A phenylalanine in a hydrophobic loop is the landmark of this site on a bacterial polymer-forming cytoskeletal protein. Both chains of the starting antibody Fv meet its ring.

Target: MPKKTVVGEFEGNKFVLENTWLSGAKLFHGGELVASNSEQFALDKNKAIMSAKVMIGEVERLVEVFAYAIFTVKLQIRIDGKKIAGDKL

Starting Fv: VH: EVQLVESGGGLVQPGGSLRLSCATSGFTSKVSYTSWVRQPPGKALEWLGFIAKNEKGETTEYSASVKGRFSISRDNSQSILYLQMNTLRAEDSATYYCARRDLEIYNLAYWGQGTSVTVSS VL: DIVMTQSPSSLAVSAGEKVTMSCKSSQSLYDILADINQLAWYQQKPGQSPKLLIYWASTRASGVPDRFTGSGSGTDFTLTINGVQAEDLAVYYCKQSLSAPTFGGGTKLELK

Nothing here is measured: all structures and binding effects are a model's predictions. H: and L: mark the antibody's heavy and light chains, unprefixed residues are the target's, and numbering runs sequentially along each chain. Each mutant is made from, and compared with, the best design so far, called the incumbent.

## H:101 and L:101

What happens when H:Arg101Lys is paired with L:Pro101Leu?

Prediction: The pair is tolerated, and the incumbent stays. Lysine keeps arginine's hydrogen bond to the Ile70 backbone and adds contact with Phe41. Leucine rests against Phe71 as proline does, while light-chain contacts elsewhere with Met1 and Phe71 drop away.

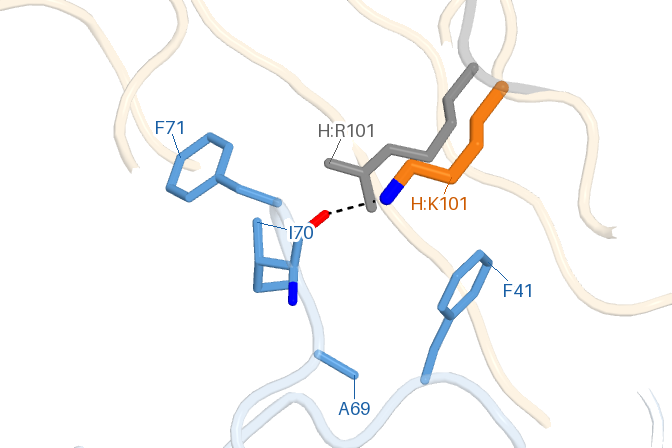
H:Arg101Lys near Phe41 and Ile70, with the old side chain gray, the new one orange and target residues blue. In every panel, a dashed line is a polar contact in that particular model; the text goes by what most predictions agree on, which may be fewer bonds.

## L:31 and L:34

How do L:Asp31Asn and L:Ala34Ile fare together?

Prediction: They come out far behind. In the incumbent, L:Asp31 forms a salt bridge with Lys4, and L:Ala34 lies against the same lysine. The mutant removes the charge and adds bulk, and the model cannot place it reliably. This pair alone cannot show which substitution is responsible.

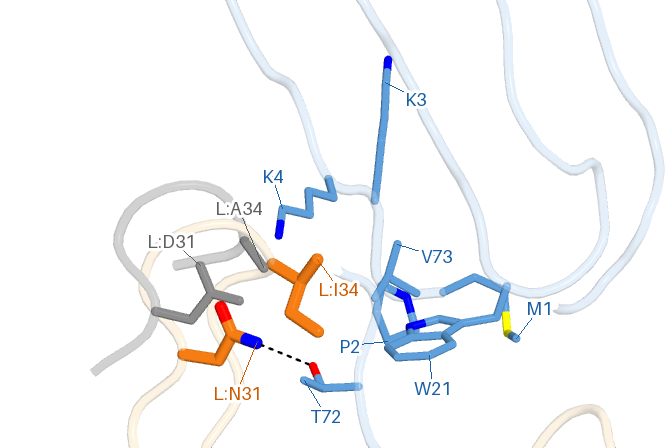
L:Asp31Asn and L:Ala34Ile, with Pro2, Lys4 and Thr72.

## Arginine at H:106

What does H:Tyr106Arg do?

Prediction: It is expected to hurt and is dropped. Tyrosine lies against Ala69, Thr72 and Val73, whereas arginine meets Trp21 and hydrogen-bonds to the Ile70 backbone. The bond from L:Gln38 to Thr72 also disappears. This largely nonpolar loop probably suits an aromatic ring better than a flexible, charged chain.

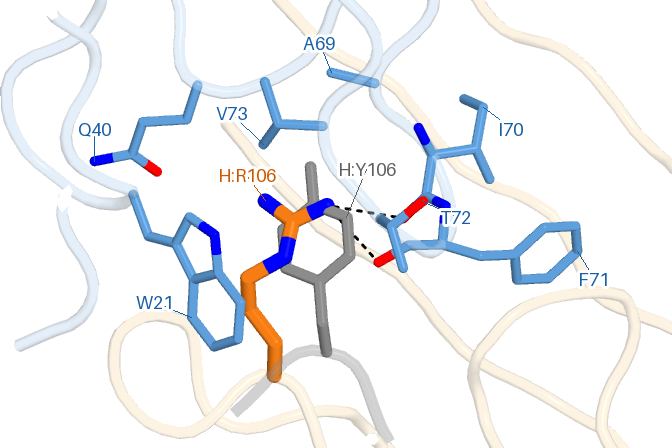
H:Tyr106Arg among Trp21, Ala69, Ile70, Thr72 and Val73.

## Leucine at H:101

Does H:Arg101Leu make a difference?

Prediction: It comes out about level, so arginine stays. The hydrogen bond to the Ile70 backbone gives way to contact with Phe41, and H:Tyr106 now reaches Ile70. Nonpolar packing may make up for the missing bond.

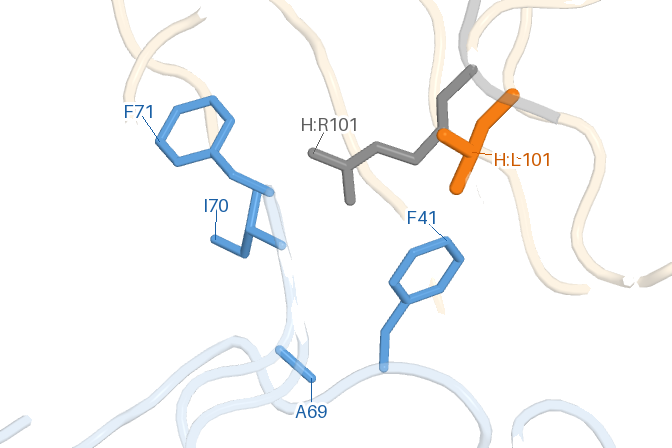
H:Arg101Leu beside Phe41 and Ile70.

## Threonine at L:31

What about L:Asp31Thr on its own?

Prediction: It underperforms badly in silico and is discarded. Neutral threonine cannot reproduce the salt bridge to Lys4, and no trustworthy arrangement of the complex emerges. That charge pair may anchor the first light-chain loop, even with the like-charged Asp87 nearby.

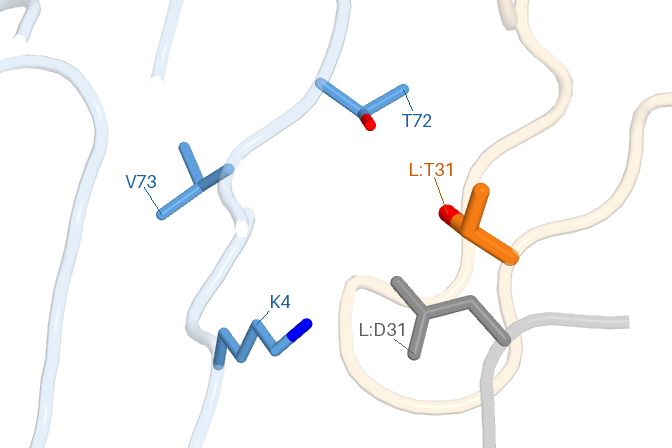
L:Asp31Thr with Lys4, Thr72 and Val73.

## Methionine at H:52

How does the site respond to H:Ala52Met?

Prediction: The modelled interaction holds steady, leaving the incumbent in place. Alanine only grazes Leu43 and Ile70, while the longer methionine settles against Phe41 and Leu43. Elsewhere, L:Gln38 loses its bond to Thr72, perhaps offsetting the added packing.

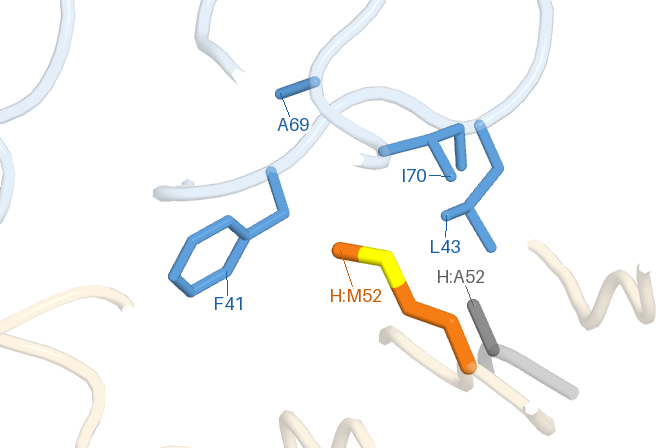
H:Ala52Met near Phe41, Leu43 and Ile70.

## Glutamate at H:103

What follows from H:Leu103Glu?

Prediction: It is tolerated but not adopted. Leucine's contact with Trp21 goes, glutamate merely brushes Phe41, and H:Tyr33 picks up Phe71. A hydrophobic side chain seems optional at this spot in the third heavy-chain loop.

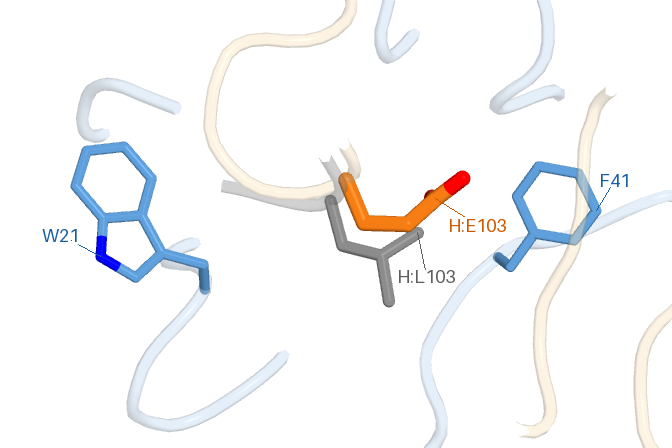
H:Leu103Glu with Trp21 and Phe41.

## Glycine at L:97

Does L:Ser97Gly shift the balance?

Prediction: It performs much like the incumbent, which stays. Serine and glycine both sit at the fringe of Phe71 and Thr72, so there is probably little to lose. The bond between L:Gln38 and Thr72 vanishes again without evident cost.

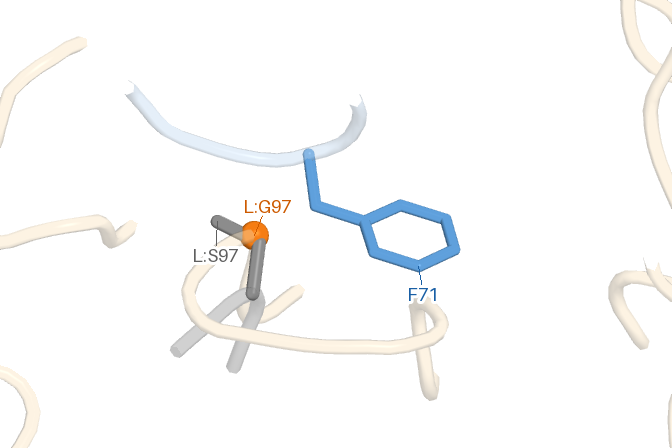
L:Ser97Gly near Phe71.

## Tyrosine at L:38

Where does L:Gln38Tyr land?

Prediction: It comes out ahead and becomes the incumbent. Glutamine hydrogen-bonds to Thr72, whereas tyrosine packs against it. A broad, rigid ring may fit this edge of the target loop better than a flexible amide.

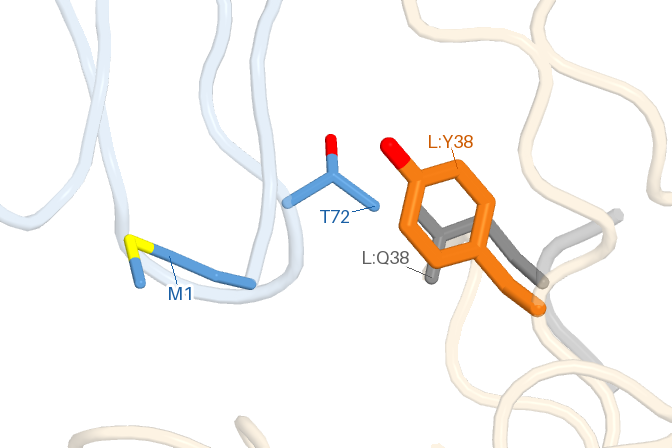
L:Gln38Tyr with Met1 and Thr72.

## Tyrosine at H:50

What is the effect of H:Phe50Tyr?

Prediction: Modelled binding is about unchanged, and phenylalanine remains. Either ring lies against Ile70 and Phe71, and the added hydroxyl finds no hydrogen bond to the target. H:Tyr33 slips off Ile70 and H:Tyr106 off Val73, with no clear penalty.

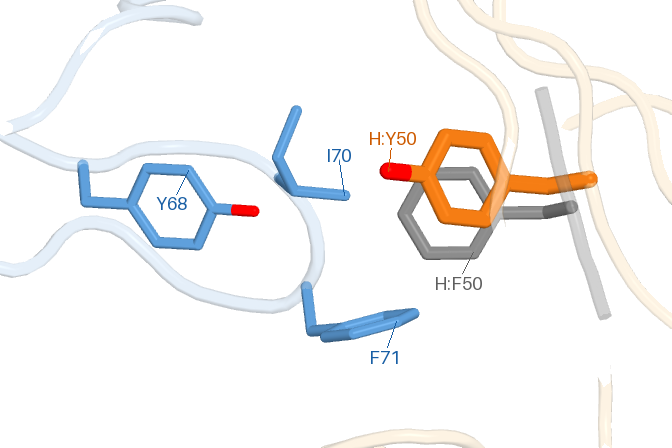
H:Phe50Tyr beside Tyr68, Ile70 and Phe71.

## Phenylalanine at H:101

How does H:Arg101Phe compare?

Prediction: It roughly ties with the incumbent and is not kept. The ring gives up the bond to the Ile70 backbone and only skims Ile70 and Phe71. That hydrogen bond appears dispensable even without new packing to replace it.

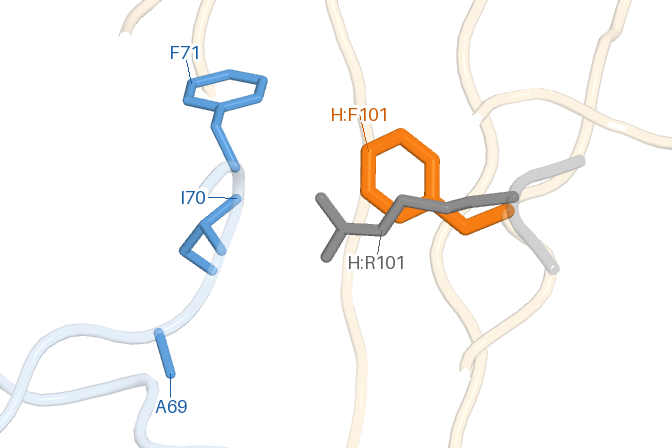
H:Arg101Phe near Ala69, Ile70 and Phe71.

## Two serines

What comes of combining H:Arg101Ser with L:Asp31Ser?

Prediction: The modelled interaction gets much weaker, and the pair is rejected. The side chains that bond to Ile70 and Lys4 are both replaced, and the antibody's placement becomes uncertain. Losing aspartate is the likelier cause, since other H:101 substitutions are tolerated, though neither serine is tested alone.

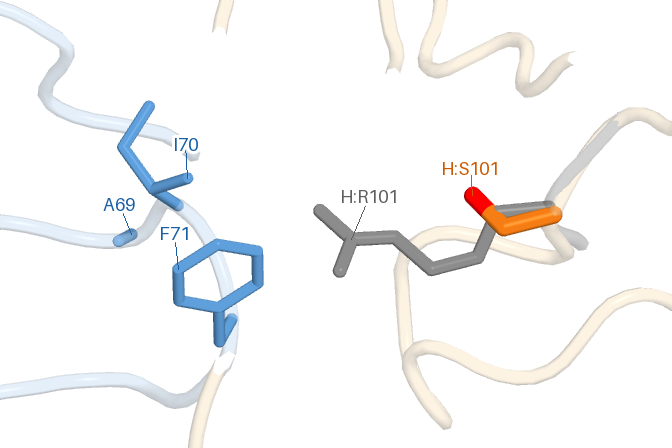
H:Arg101Ser, overlaid on the earlier design's pose, with Ala69, Ile70 and Phe71.

## Leucine and valine at the 101 positions

How does H:Arg101Leu behave alongside L:Pro101Val?

Prediction: The combination is about neutral, so the incumbent stands. Leucine trades the Ile70 bond for contact with Phe41 and Phe71, while valine scarcely reaches Phe71, proline's former partner. H:Trp47 and H:Phe50 also lose Phe71. New hydrogen bonds from H:Tyr106 to the Trp21 and Gln40 backbones may compensate.

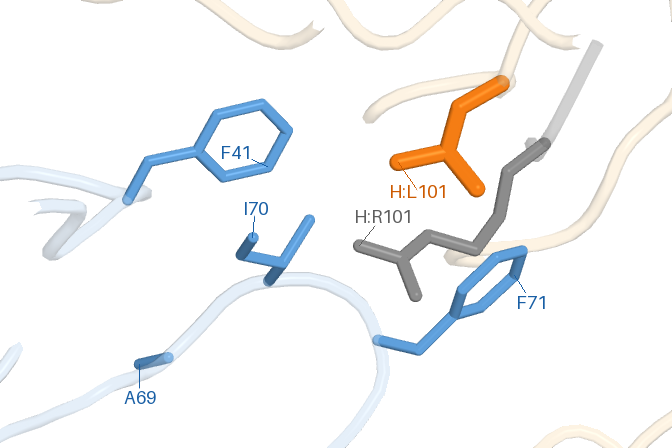
H:Arg101Leu with Phe41, Ile70 and Phe71.

## Asparagine at L:33

What does L:Leu33Asn change?

Prediction: It is expected to help and is carried forward. Asparagine retains leucine's contact with Lys4 and its main-chain hydrogen bond to the Thr5 backbone, and now packs against Thr5 too. A small polar side chain may better suit this polar stretch of strand. New contacts elsewhere could contribute: H:Glu61 meets Tyr68, and both H:Arg101 and H:Tyr106 engage Ala69.

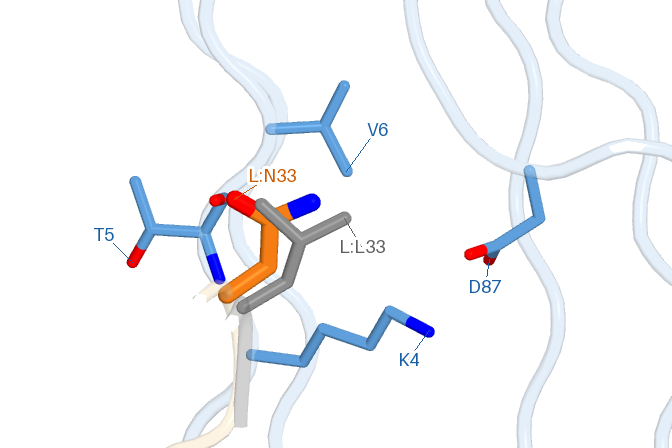
L:Leu33Asn near Lys4, Thr5, Val6 and Asp87.

## Tyrosine at L:56

Does L:Trp56Tyr alter the picture?

Prediction: It matches the incumbent in silico, and tryptophan stays. Both rings rest on Pro2. Tyrosine adds a hydrogen bond to Trp21, and the contacts do not explain why that brings no gain.

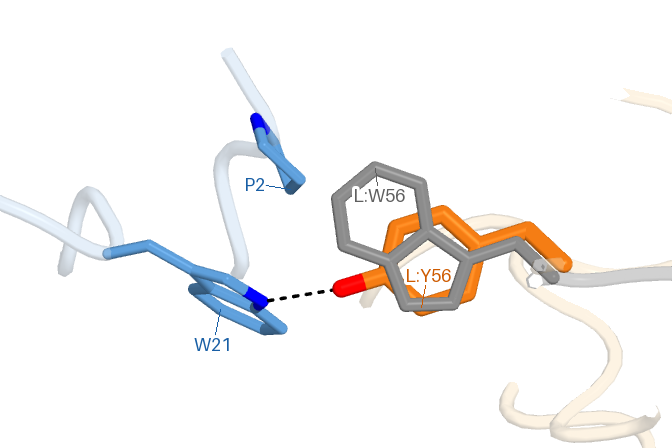
L:Trp56Tyr with Pro2 and Trp21.

## H:33 and L:36

What results from H:Tyr33Val together with L:Ile36Leu?

Prediction: The pair outperforms the incumbent in silico and replaces it. Tyrosine touches Phe41, Leu43 and Ile70 and bonds to the Ala69 backbone, yet valine makes only glancing contact with Ile70. Leucine keeps isoleucine's partners, Pro2 and Trp21. These contacts do not account for the gain, and neither substitution can be credited alone.

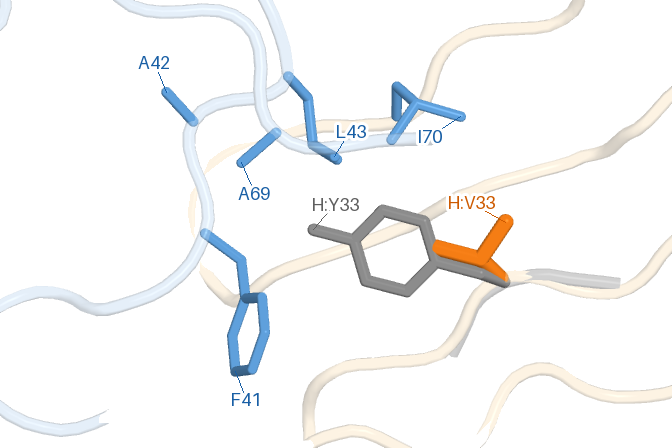
H:Tyr33Val among Phe41, Leu43, Ala69 and Ile70.

## The resulting design

The best design carries H:Tyr33Val, L:Leu33Asn, L:Ile36Leu and L:Gln38Tyr. It comes out far ahead of the start in the prediction, with a confidently modelled interface.

Final Fv: VH: EVQLVESGGGLVQPGGSLRLSCATSGFTSKVSVTSWVRQPPGKALEWLGFIAKNEKGETTEYSASVKGRFSISRDNSQSILYLQMNTLRAEDSATYYCARRDLEIYNLAYWGQGTSVTVSS VL: DIVMTQSPSSLAVSAGEKVTMSCKSSQSLYDINADLNYLAWYQQKPGQSPKLLIYWASTRASGVPDRFTGSGSGTDFTLTINGVQAEDLAVYYCKQSLSAPTFGGGTKLELK

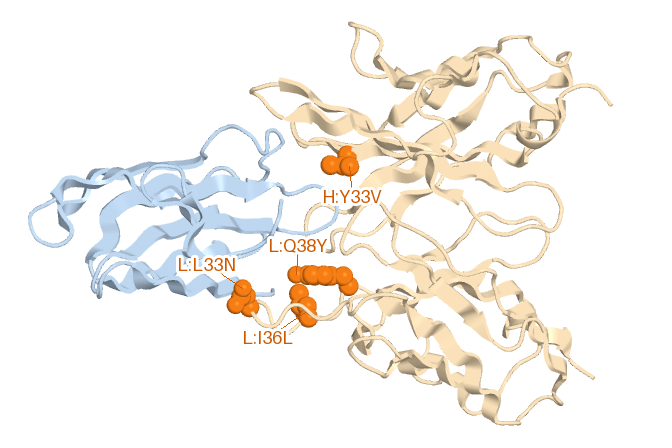
The whole final complex, with the target pale blue, the binder pale orange and side chains that differ from the start as orange spheres.

## What this target wants

The predictions most clearly favor aspartate at L:31, opposite Lys4. Nearby, they prefer asparagine to leucine at L:33, where the backbone pairs with Thr5.

Around the loop from Ala69 to Val73, they favor aromatic rings. In the final model, H:Tyr106 spans that loop and reaches Trp21 and Phe41, while L:Tyr38 both packs against Thr72 and hydrogen-bonds to it. H:Trp47, H:Phe50 and L:Pro101 surround Phe71, though modest changes at the latter two are tolerated. H:Val33 and L:Leu36 are favored as a pair.

H:Asn54 bonds to the Phe41 backbone and H:Lys56 forms a salt bridge with Glu39, but neither is tested. H:52, H:101, H:103, L:56 and L:97 accept alternatives without predicted gain, so an added contact is no guarantee of improvement. Above all, the predictions argue against neutralizing L:31 or exchanging the ring at H:106 for arginine.